The target is a DUF493 domain-containing protein from Nautilia sp.: MEKNQEAKINYPCEWEFCVFGKDKEKLHDAIKECLPNHFDHKHSKSHKSFHSQKAKVIVNSEEERNELYKKLQEHPEVKFIL

The starting binder is a 122-residue nanobody (VHH): QVQLVESGGGSVQPGGSLRLSCVVSGYTFSNLTVGWFRQVPGKGLEWVSGILPIIGYTYYADSVKGRFTISQDNAKNTVYLQMNSLKPEDTAMYYCAARDIYSRLPYYYDYWGKGTQVTVSS

In silico complex, binder last:
């Protein structure tokens, strides 16, 4: 999914979160907990002992997207988010 | 004060190559994600590629995958964009931009360079 300058995003839209963590299984569970309506959940290659996973959601507003980002960012198994 | 300075733009023929540089100063390089954006006159800003320097993770827009390579030199606080197989549609002003990886607004880049022009024409 392309990343765009924020002012040009039309909602509702499909949004892809890319999250990094140290444990593949716990990171997978974190996505399920934080993004209960996600789809297209994918695992990617490891990078310097970090594992990345991607998941898509339909977001209805900037506020909803930022709320989901905050839930992910606060989860102990999520170390970084793109 | 955070500064990003682009260089390496120029004119090339279709199929040619250029390497852009983005030198970052005034901030801890490993706390940033750095991206390249481009803009054609009269059109909106398009994201091209990004890198997360702390772990070396790279990612690309579909339009440039396989042709462009983003990389870093941590000793020089520099991000590079190697652009191969250039096409006329790659003609644009290229900007590097950066965001703190712990930002509460993950898709708003706080720091922008002034841009470097890339022109691909016969």
């Amino acid at each position: 999914m392309e990343k765009n300058q924020e002012a040009k995003i039309n909602y509702p839209c499909e949004w892809e979160f890319c999250v990094f963590g140290k444990d593949k299984e716990k990171l997978h569970d974190a996505i399920k907990e934080c993004l209960p309506n996600h789809f297209d959940h994918k695992h990617s290659k490891s990078h310097k002992s970090f594992h990345s996973q991607k998941a898509k959601v339909i977001v209805n507003s900037e506020e909803e997207r930022n709320e989901l980002y905050k839930k992910l960012q606060e989860h102990p198994e999520v170390k970084f988010i793109l | 004060q955070v500064q990003l300075v682009e260089s390496g733009g120029g004119s090339v023929q279709p199929g040619g190559s250029l390497r852009l540089s983005c030198v970052v100063s005034g901030y801890t390089f490993s706390n940033l994600t750095v991206g390249w954006f481009r803009q054609v006159p009269g059109k909106g800003l398009e994201w091209v590629s990004g890198i997360l320097p702390i772990i070396g993770y790279t990612y690309y827009a579909d339009s440039v995958k396989g042709r462009f390579t983003i990389s870093q030199d941590n000793a020089k606080n520099t991000v590079y964009l190697q652009m191969n197989s250039l096409k006329p549609e790659d003609t644009a002003m290229y900007y590097c931009a950066a965001r703190d990886i712990y930002s509460r607004l993950p898709y708003y880049y706080d720091y922008w360079g002034k841009g470097t022009q890339v022109t691909v024409s016969s």

The site spans target strands carrying Trp15, Phe20, His47, Phe50, Phe80 and Leu82, and a helical stretch including Arg65, Tyr69 and Gln73. The binder's CDR2 lies against the strands, while CDR3 reaches both strands and helix. Numbering is sequential along each chain, with no antibody scheme, and all substitutions are in the binder. All structures and effects on binding are computed, not measured. The baseline is the best design so far, initially the starting binder.

## Mutant 1: Ile54Val+Pro106Ile

Ile54 in CDR2 rests on target Phe80, and Pro106 in CDR3 on target Tyr69. Relative to the baseline, the pair is predicted to disfavor complex formation. No reliable pose emerges, so contacts cannot show whether the shorter side chain or the loss of proline's rigidity is responsible.

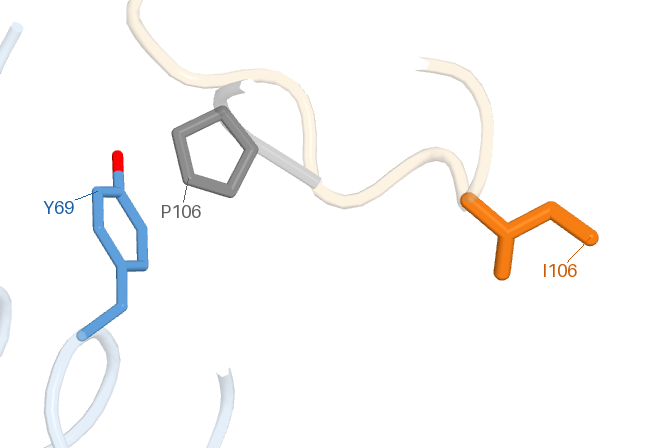
Pro106Ile beside target Tyr69, with the mutant laid onto the earlier pose, the old side chain gray, the new one orange and the target blue. In every panel, a dashed line is a polar contact in that particular model; the text goes by what most predictions agree on, which may be fewer bonds.

## Mutant 2: Tyr57Thr+Tyr108Lys

Tyr57 in CDR2 lies against target Phe20, His47 and Leu82, while Tyr108 in CDR3 hydrogen-bonds to target Glu62. With the baseline as reference, predicted affinity decreases. The mutant cannot be placed with confidence. Removing a ring from the largely hydrophobic strand surface is a plausible cost, though either substitution could contribute.

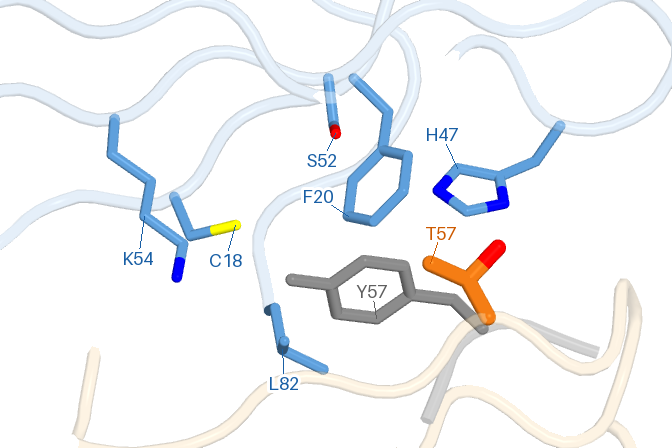
Tyr57Thr with target Cys18, Phe20, His47 and Leu82.

## Mutant 3: Leu105Asn

Leu105 in CDR3 has no consistent contact with the target. With asparagine, the baseline's predicted affinity is retained. Asn105 grazes target Glu62, Arg65, Asn66 and Tyr69. The backbone of binder Tyr109 gains a hydrogen bond to target Gln5, while binder Tyr107 loses its hold on target Leu82. These changes may offset each other, and the substitution is not kept.

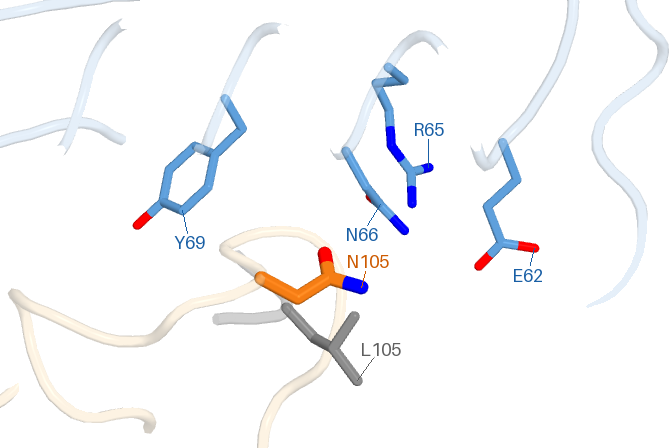
Leu105Asn with target Glu62, Arg65, Asn66 and Tyr69.

## Mutant 4: Ser103Asn

Ser103 in CDR3 only brushes target Tyr69 and Gln73. Asparagine makes the modelled interaction weaker than the baseline's. There is no dependable pose to explain why, although a larger side chain may fit poorly this close to the helix.

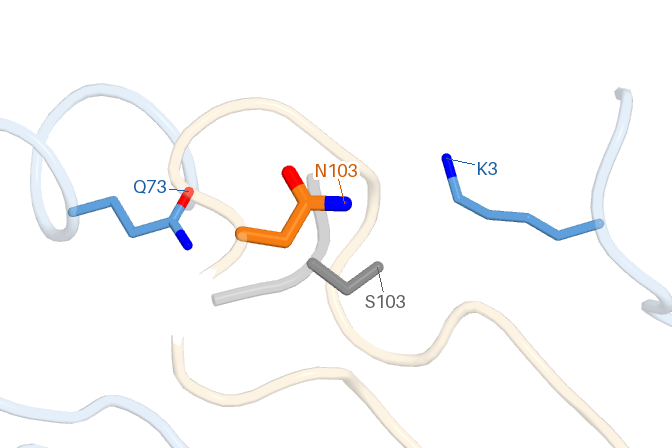
Ser103Asn with target Lys3 and Gln73.

## Mutant 5: Leu105Phe+Tyr107Phe

Leu105 has no regular partner, but Tyr107 in CDR3 sits against target Trp15, Arg65 and Leu82 and hydrogen-bonds to Trp15 and the Leu82 backbone. Under these substitutions, predicted binding is essentially unaffected, and the baseline stands.

Phe105 finds no partner either. Phe107 still meets target Trp15 and Arg65 but gives up the hydrogen bonds and the Leu82 contact, while binder Tyr108 and Tyr109 pick up target Gln5. The ring may matter more than its hydroxyl, or the new contacts may compensate.

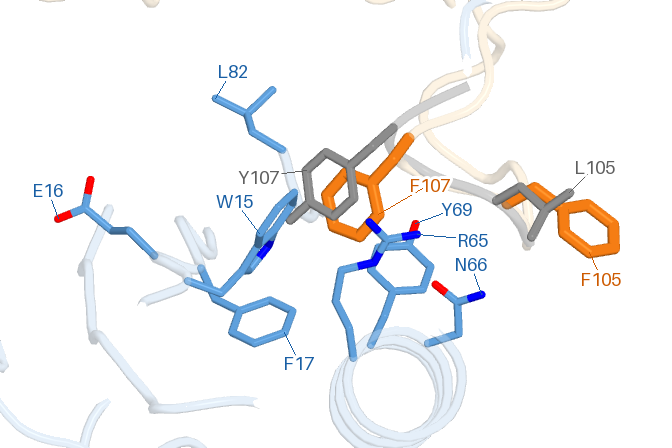
Leu105Phe+Tyr107Phe with target Trp15, Arg65, Tyr69 and Leu82.

## Mutant 6: Leu52Gly

Leu52 in CDR2 leans on target Leu82. Relative to the baseline, glycine seems to disfavor complex formation in the prediction. The binding geometry is uncertain, but removing the side chain probably sacrifices hydrophobic contact and may loosen the loop.

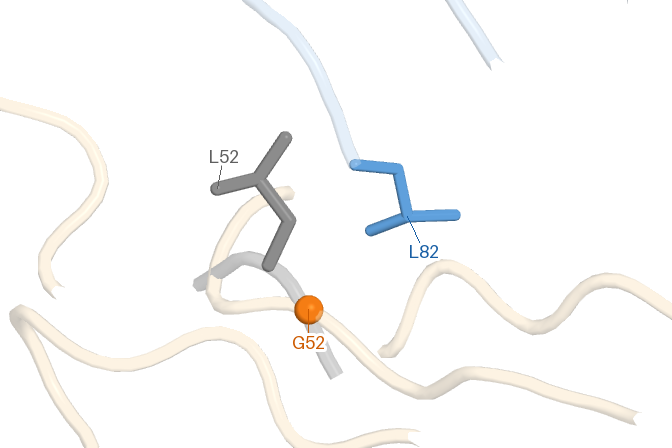
Leu52Gly beside target Leu82.

## Mutant 7: Tyr57Arg+Tyr108Phe

Tyr57 covers target Phe20, His47 and Leu82, and Tyr108 hydrogen-bonds to target Glu62. Computed affinity decreases from the baseline, and no trustworthy pose results. Arginine brings a charge to a mostly nonpolar patch, and phenylalanine lacks a hydrogen-bonding hydroxyl. Either could account for the decline.

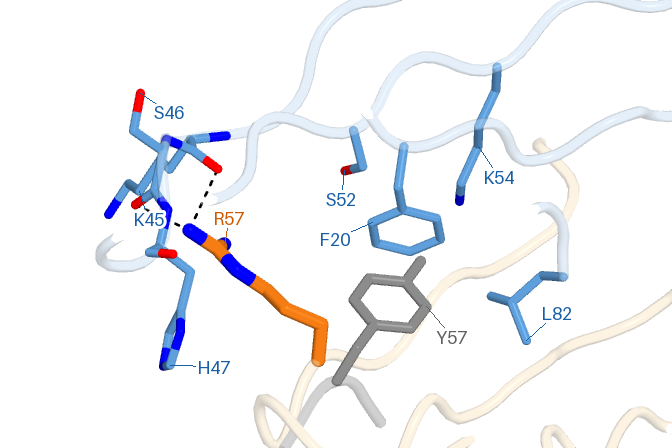
Tyr57Arg with target Phe20, Lys45, His47, Lys54 and Leu82.

## Mutant 8: Tyr57Gln

Here Tyr57, the partner of target Phe20, His47 and Leu82, changes alone. Predicted affinity is diminished versus the baseline. Although the mutant has no reliable placement, it isolates the position and suggests that a flexible polar side chain cannot replace tyrosine's broad aromatic face.

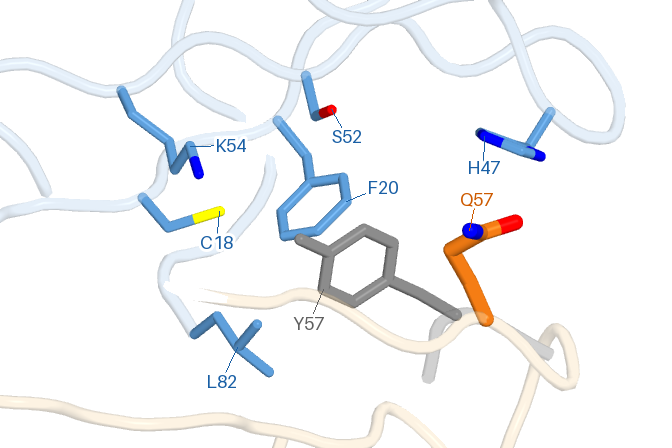
Tyr57Gln with target Cys18, Phe20, His47 and Leu82.

## Mutant 9: Tyr107Trp+Tyr108Ile

Tyr107 engages target Trp15, Arg65 and Leu82, next to the hydrogen bond from Tyr108 to target Glu62. The pair makes the predicted interaction neither clearly stronger nor weaker, and is not adopted.

Trp107 lies against target Trp15, Arg65, Asn66 and Tyr69 without tyrosine's hydrogen bonds, and Ile108 makes no lasting contact. Position 107 appears to accept another aromatic ring, and the bond to target Glu62 looks dispensable here.

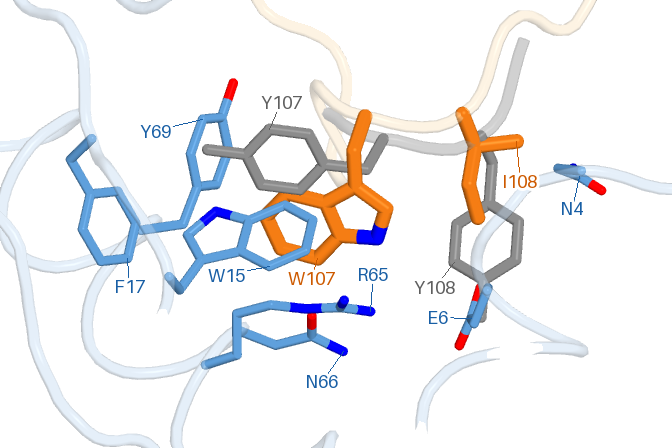
Tyr107Trp+Tyr108Ile with target Trp15, Arg65, Asn66 and Tyr69.

## Mutant 10: Ile54Leu+Tyr108Ile

Ile54 contacts target Phe80, and Tyr108 hydrogen-bonds to target Glu62. Under this pair, predicted binding is better, and both substitutions enter the baseline.

Leu54 reaches target Phe50 as well as Phe80, and its backbone hydrogen-bonds to target Lys48. Ile108 merely skims target Gln5. Leucine branches farther from the backbone than isoleucine, which may suit this aromatic patch, but the effects of the two substitutions are not separated.

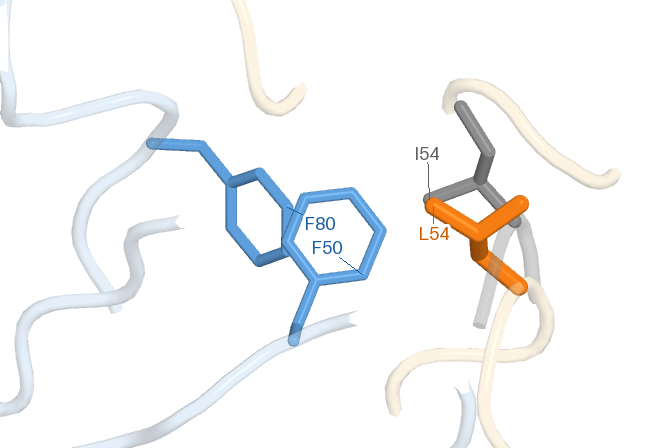
Ile54Leu with target Phe50 and Phe80.

## Mutant 11: Ile55Val

In the new baseline, Ile55 in CDR2 touches target Phe20, His47, Lys48 and Phe50. Valine is predicted to leave complex formation about unchanged. It keeps all these partners except Lys48, and binder Leu52 gains contact with target Phe20. A slightly smaller hydrophobic side chain thus seems sufficient, but Ile55 stays.

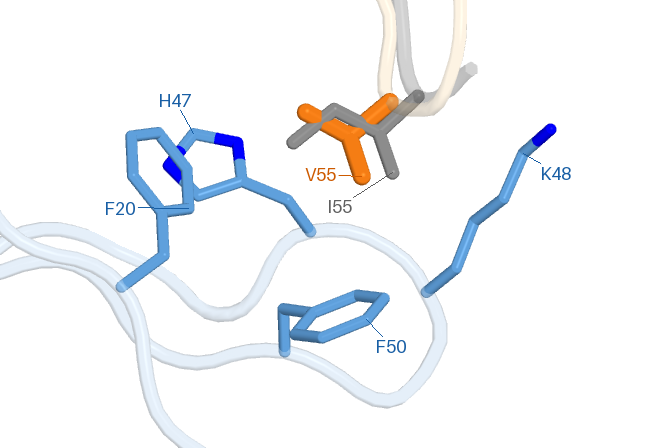
Ile55Val with target Phe20, His47, Lys48 and Phe50.

## Mutant 12: Thr33Asp

Thr33 in CDR1 rests against target Leu82. Following the substitution, predicted affinity increases, and Asp33 joins the baseline. It makes only glancing contact with Leu82 and gains no hydrogen bond or salt bridge to the target, so the contacts do not explain the improvement.

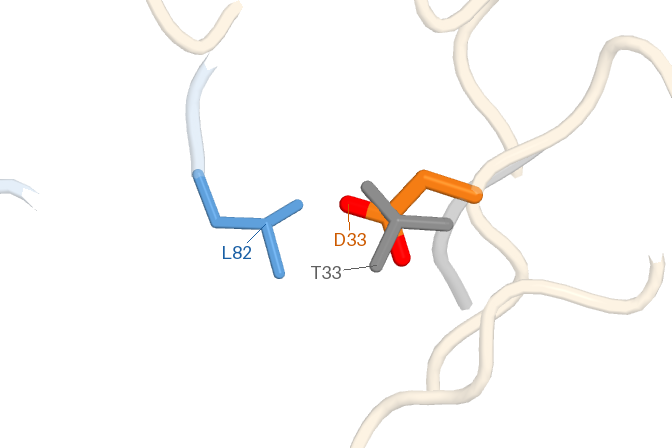
Thr33Asp beside target Leu82.

## Mutant 13: Leu52Val+Ile101Leu

Leu52 now contacts target Phe20, Phe80 and Leu82, and Ile101 in CDR3 also meets Phe80. Predicted affinity is improved over the baseline, and both substitutions are carried forward.

Val52 retains only target Leu82, while Leu101 stays on Phe80. The backbone of binder Ser103 switches its hydrogen bond from target Gln73 to Tyr69, and that of binder Tyr102 takes up Gln73. Repacking may let CDR3 settle better against the helix, though neither substitution can be credited alone.

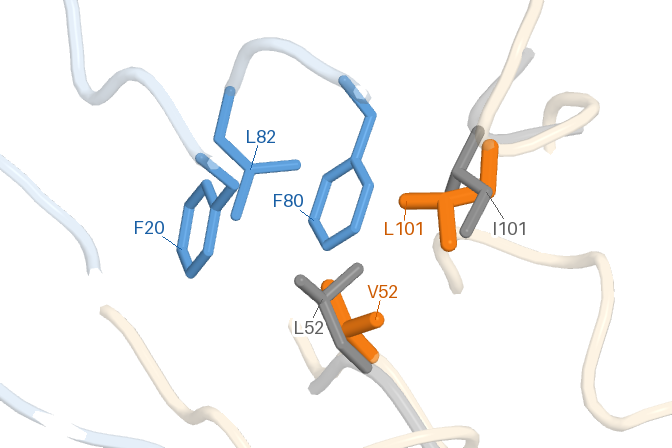
Leu52Val+Ile101Leu with target Phe20, Phe80 and Leu82.

## Mutant 14: Tyr57His+Pro106Ser

Tyr57 spans target Cys18, Phe20, His47 and Leu82, while Pro106 lies along target Asn66, Tyr69 and Lys70. The pair makes the modelled interaction far weaker than the baseline's.

His57 loses target Cys18 and Phe20, and Ser106 loses Lys70 while adding a hydrogen bond to Asn66. Binder Leu54 regains its backbone bond to target Lys48, and binder Arg104 meets target Glu74. These gains apparently cannot offset the smaller ring, a more flexible loop, or both.

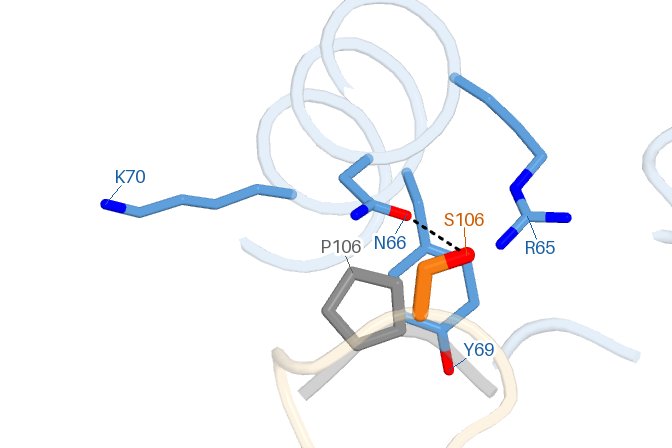
Pro106Ser with target Arg65, Asn66, Tyr69 and Lys70.

## Mutant 15: Arg99Val

Arg99 in CDR3 hydrogen-bonds to target Tyr69 and the backbone of target Ile81. With valine, predicted binding is worse.

Val99 has no stable contact, and the pose shifts. Binder Tyr59 leaves target Leu82, and binder Tyr102 and Ser103 lose their backbone bonds to the helix. Instead, binder Arg104 meets target Gln73 and Leu82, and binder Leu105 meets target Asn66. Arginine's long reach probably steadies the interface by bridging helix and strand.

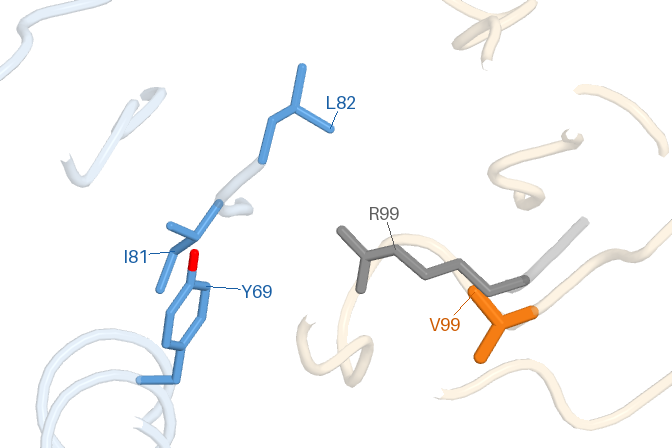
Arg99Val with target Tyr69, Ile81 and Leu82.

## Mutant 16: Tyr107Leu+Asp110Gln

Tyr107 nestles among target Trp15, Arg65, Tyr69 and Leu82, with its original hydrogen bonds. Asp110 in CDR3 has no consistent target partner. Relative to the baseline, the pair is predicted to strongly disfavor complex formation.

Leu107 keeps only nonpolar contact with target Leu82, Gln110 remains unengaged, and binder Pro106 loses target Lys70. Since mutants with phenylalanine or tryptophan at 107 hold their ground, loss of the ring is the likelier cause, though an effect from position 110 is not excluded.

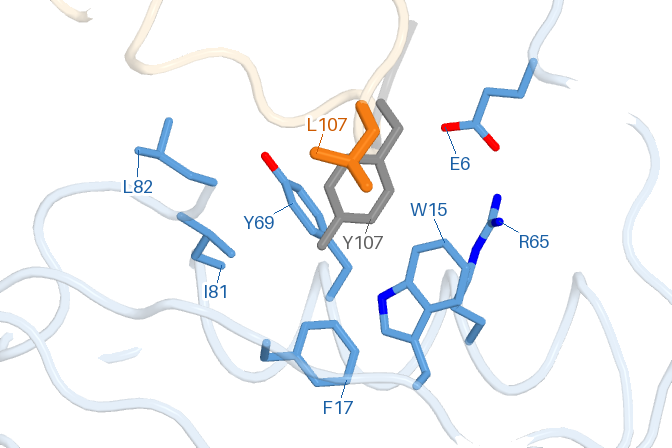
Tyr107Leu with target Trp15, Arg65, Tyr69 and Leu82.

## Mutant 17: Leu54Ile+Ile108Leu

Leu54 now rests on target Phe50, and Ile108 has no persistent contact. With the baseline as reference, computed affinity decreases sharply. Ile54 loses Phe50 and only grazes target Lys48, while Leu108 brushes target Asn4 and Gln5. Together with mutant 10, this suggests that branching at 54 matters, but position 108 changes in both comparisons.

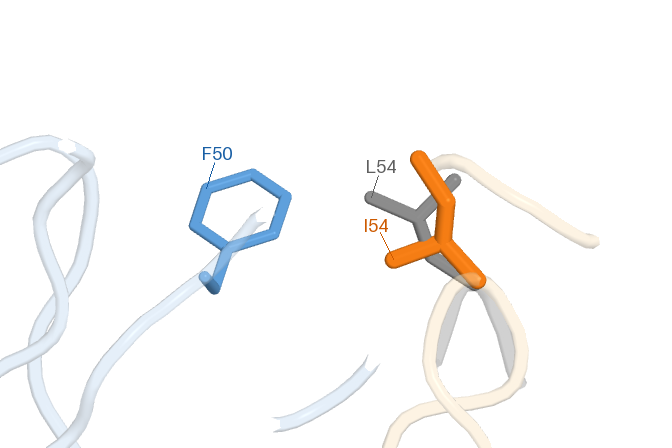
Leu54Ile beside target Phe50.

## The resulting design and the target's preferences

The best design is mutant 13, which carries Thr33Asp+Leu52Val+Ile54Leu+Ile101Leu+Tyr108Ile. It is predicted to bind far better than the starting binder, with a confidently modelled interface.

Its sequence is: QVQLVESGGGSVQPGGSLRLSCVVSGYTFSNLDVGWFRQVPGKGLEWVSGIVPLIGYTYYADSVKGRFTISQDNAKNTVYLQMNSLKPEDTAMYYCAARDLYSRLPYIYDYWGKGTQVTVSS

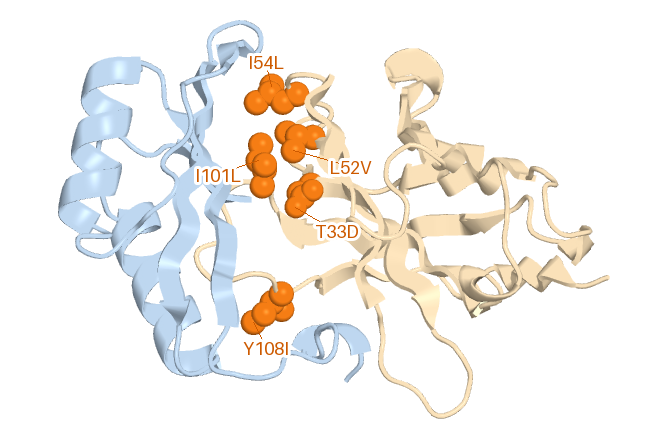
The whole final complex, with the target pale blue, the binder pale orange and side chains that differ from the start as orange spheres.

On the target's strands, the predictions favor closely fitted hydrophobic side chains. These are binder Tyr57 over target Cys18, Phe20, His47 and Leu82, leucine at 54 against target Phe50, and isoleucine or valine at 55. Binder Val52 and Leu101 are favored as a pair, on target Leu82 and Phe80 respectively. Binder Asp33, which settles against Leu82 in this design, helps for reasons that remain unclear.

Toward the helix, the predictions favor binder Arg99 bridging target Tyr69 and Ile81, a small serine at 103, and an aromatic ring at 107 against target Trp15 and Arg65. Proline at 106 looks worth keeping, although it is only ever replaced alongside another substitution. Binder positions 105 and 108 make little target contact in this design, but that does not establish that 108 can change freely.

The clearest things to avoid, each isolated in the predictions, are glycine at 52, glutamine at 57, valine at 99 and asparagine at 103. Paired substitutions also argue against threonine, arginine or histidine at 57, beta-branched residues at 54 and leucine at 107.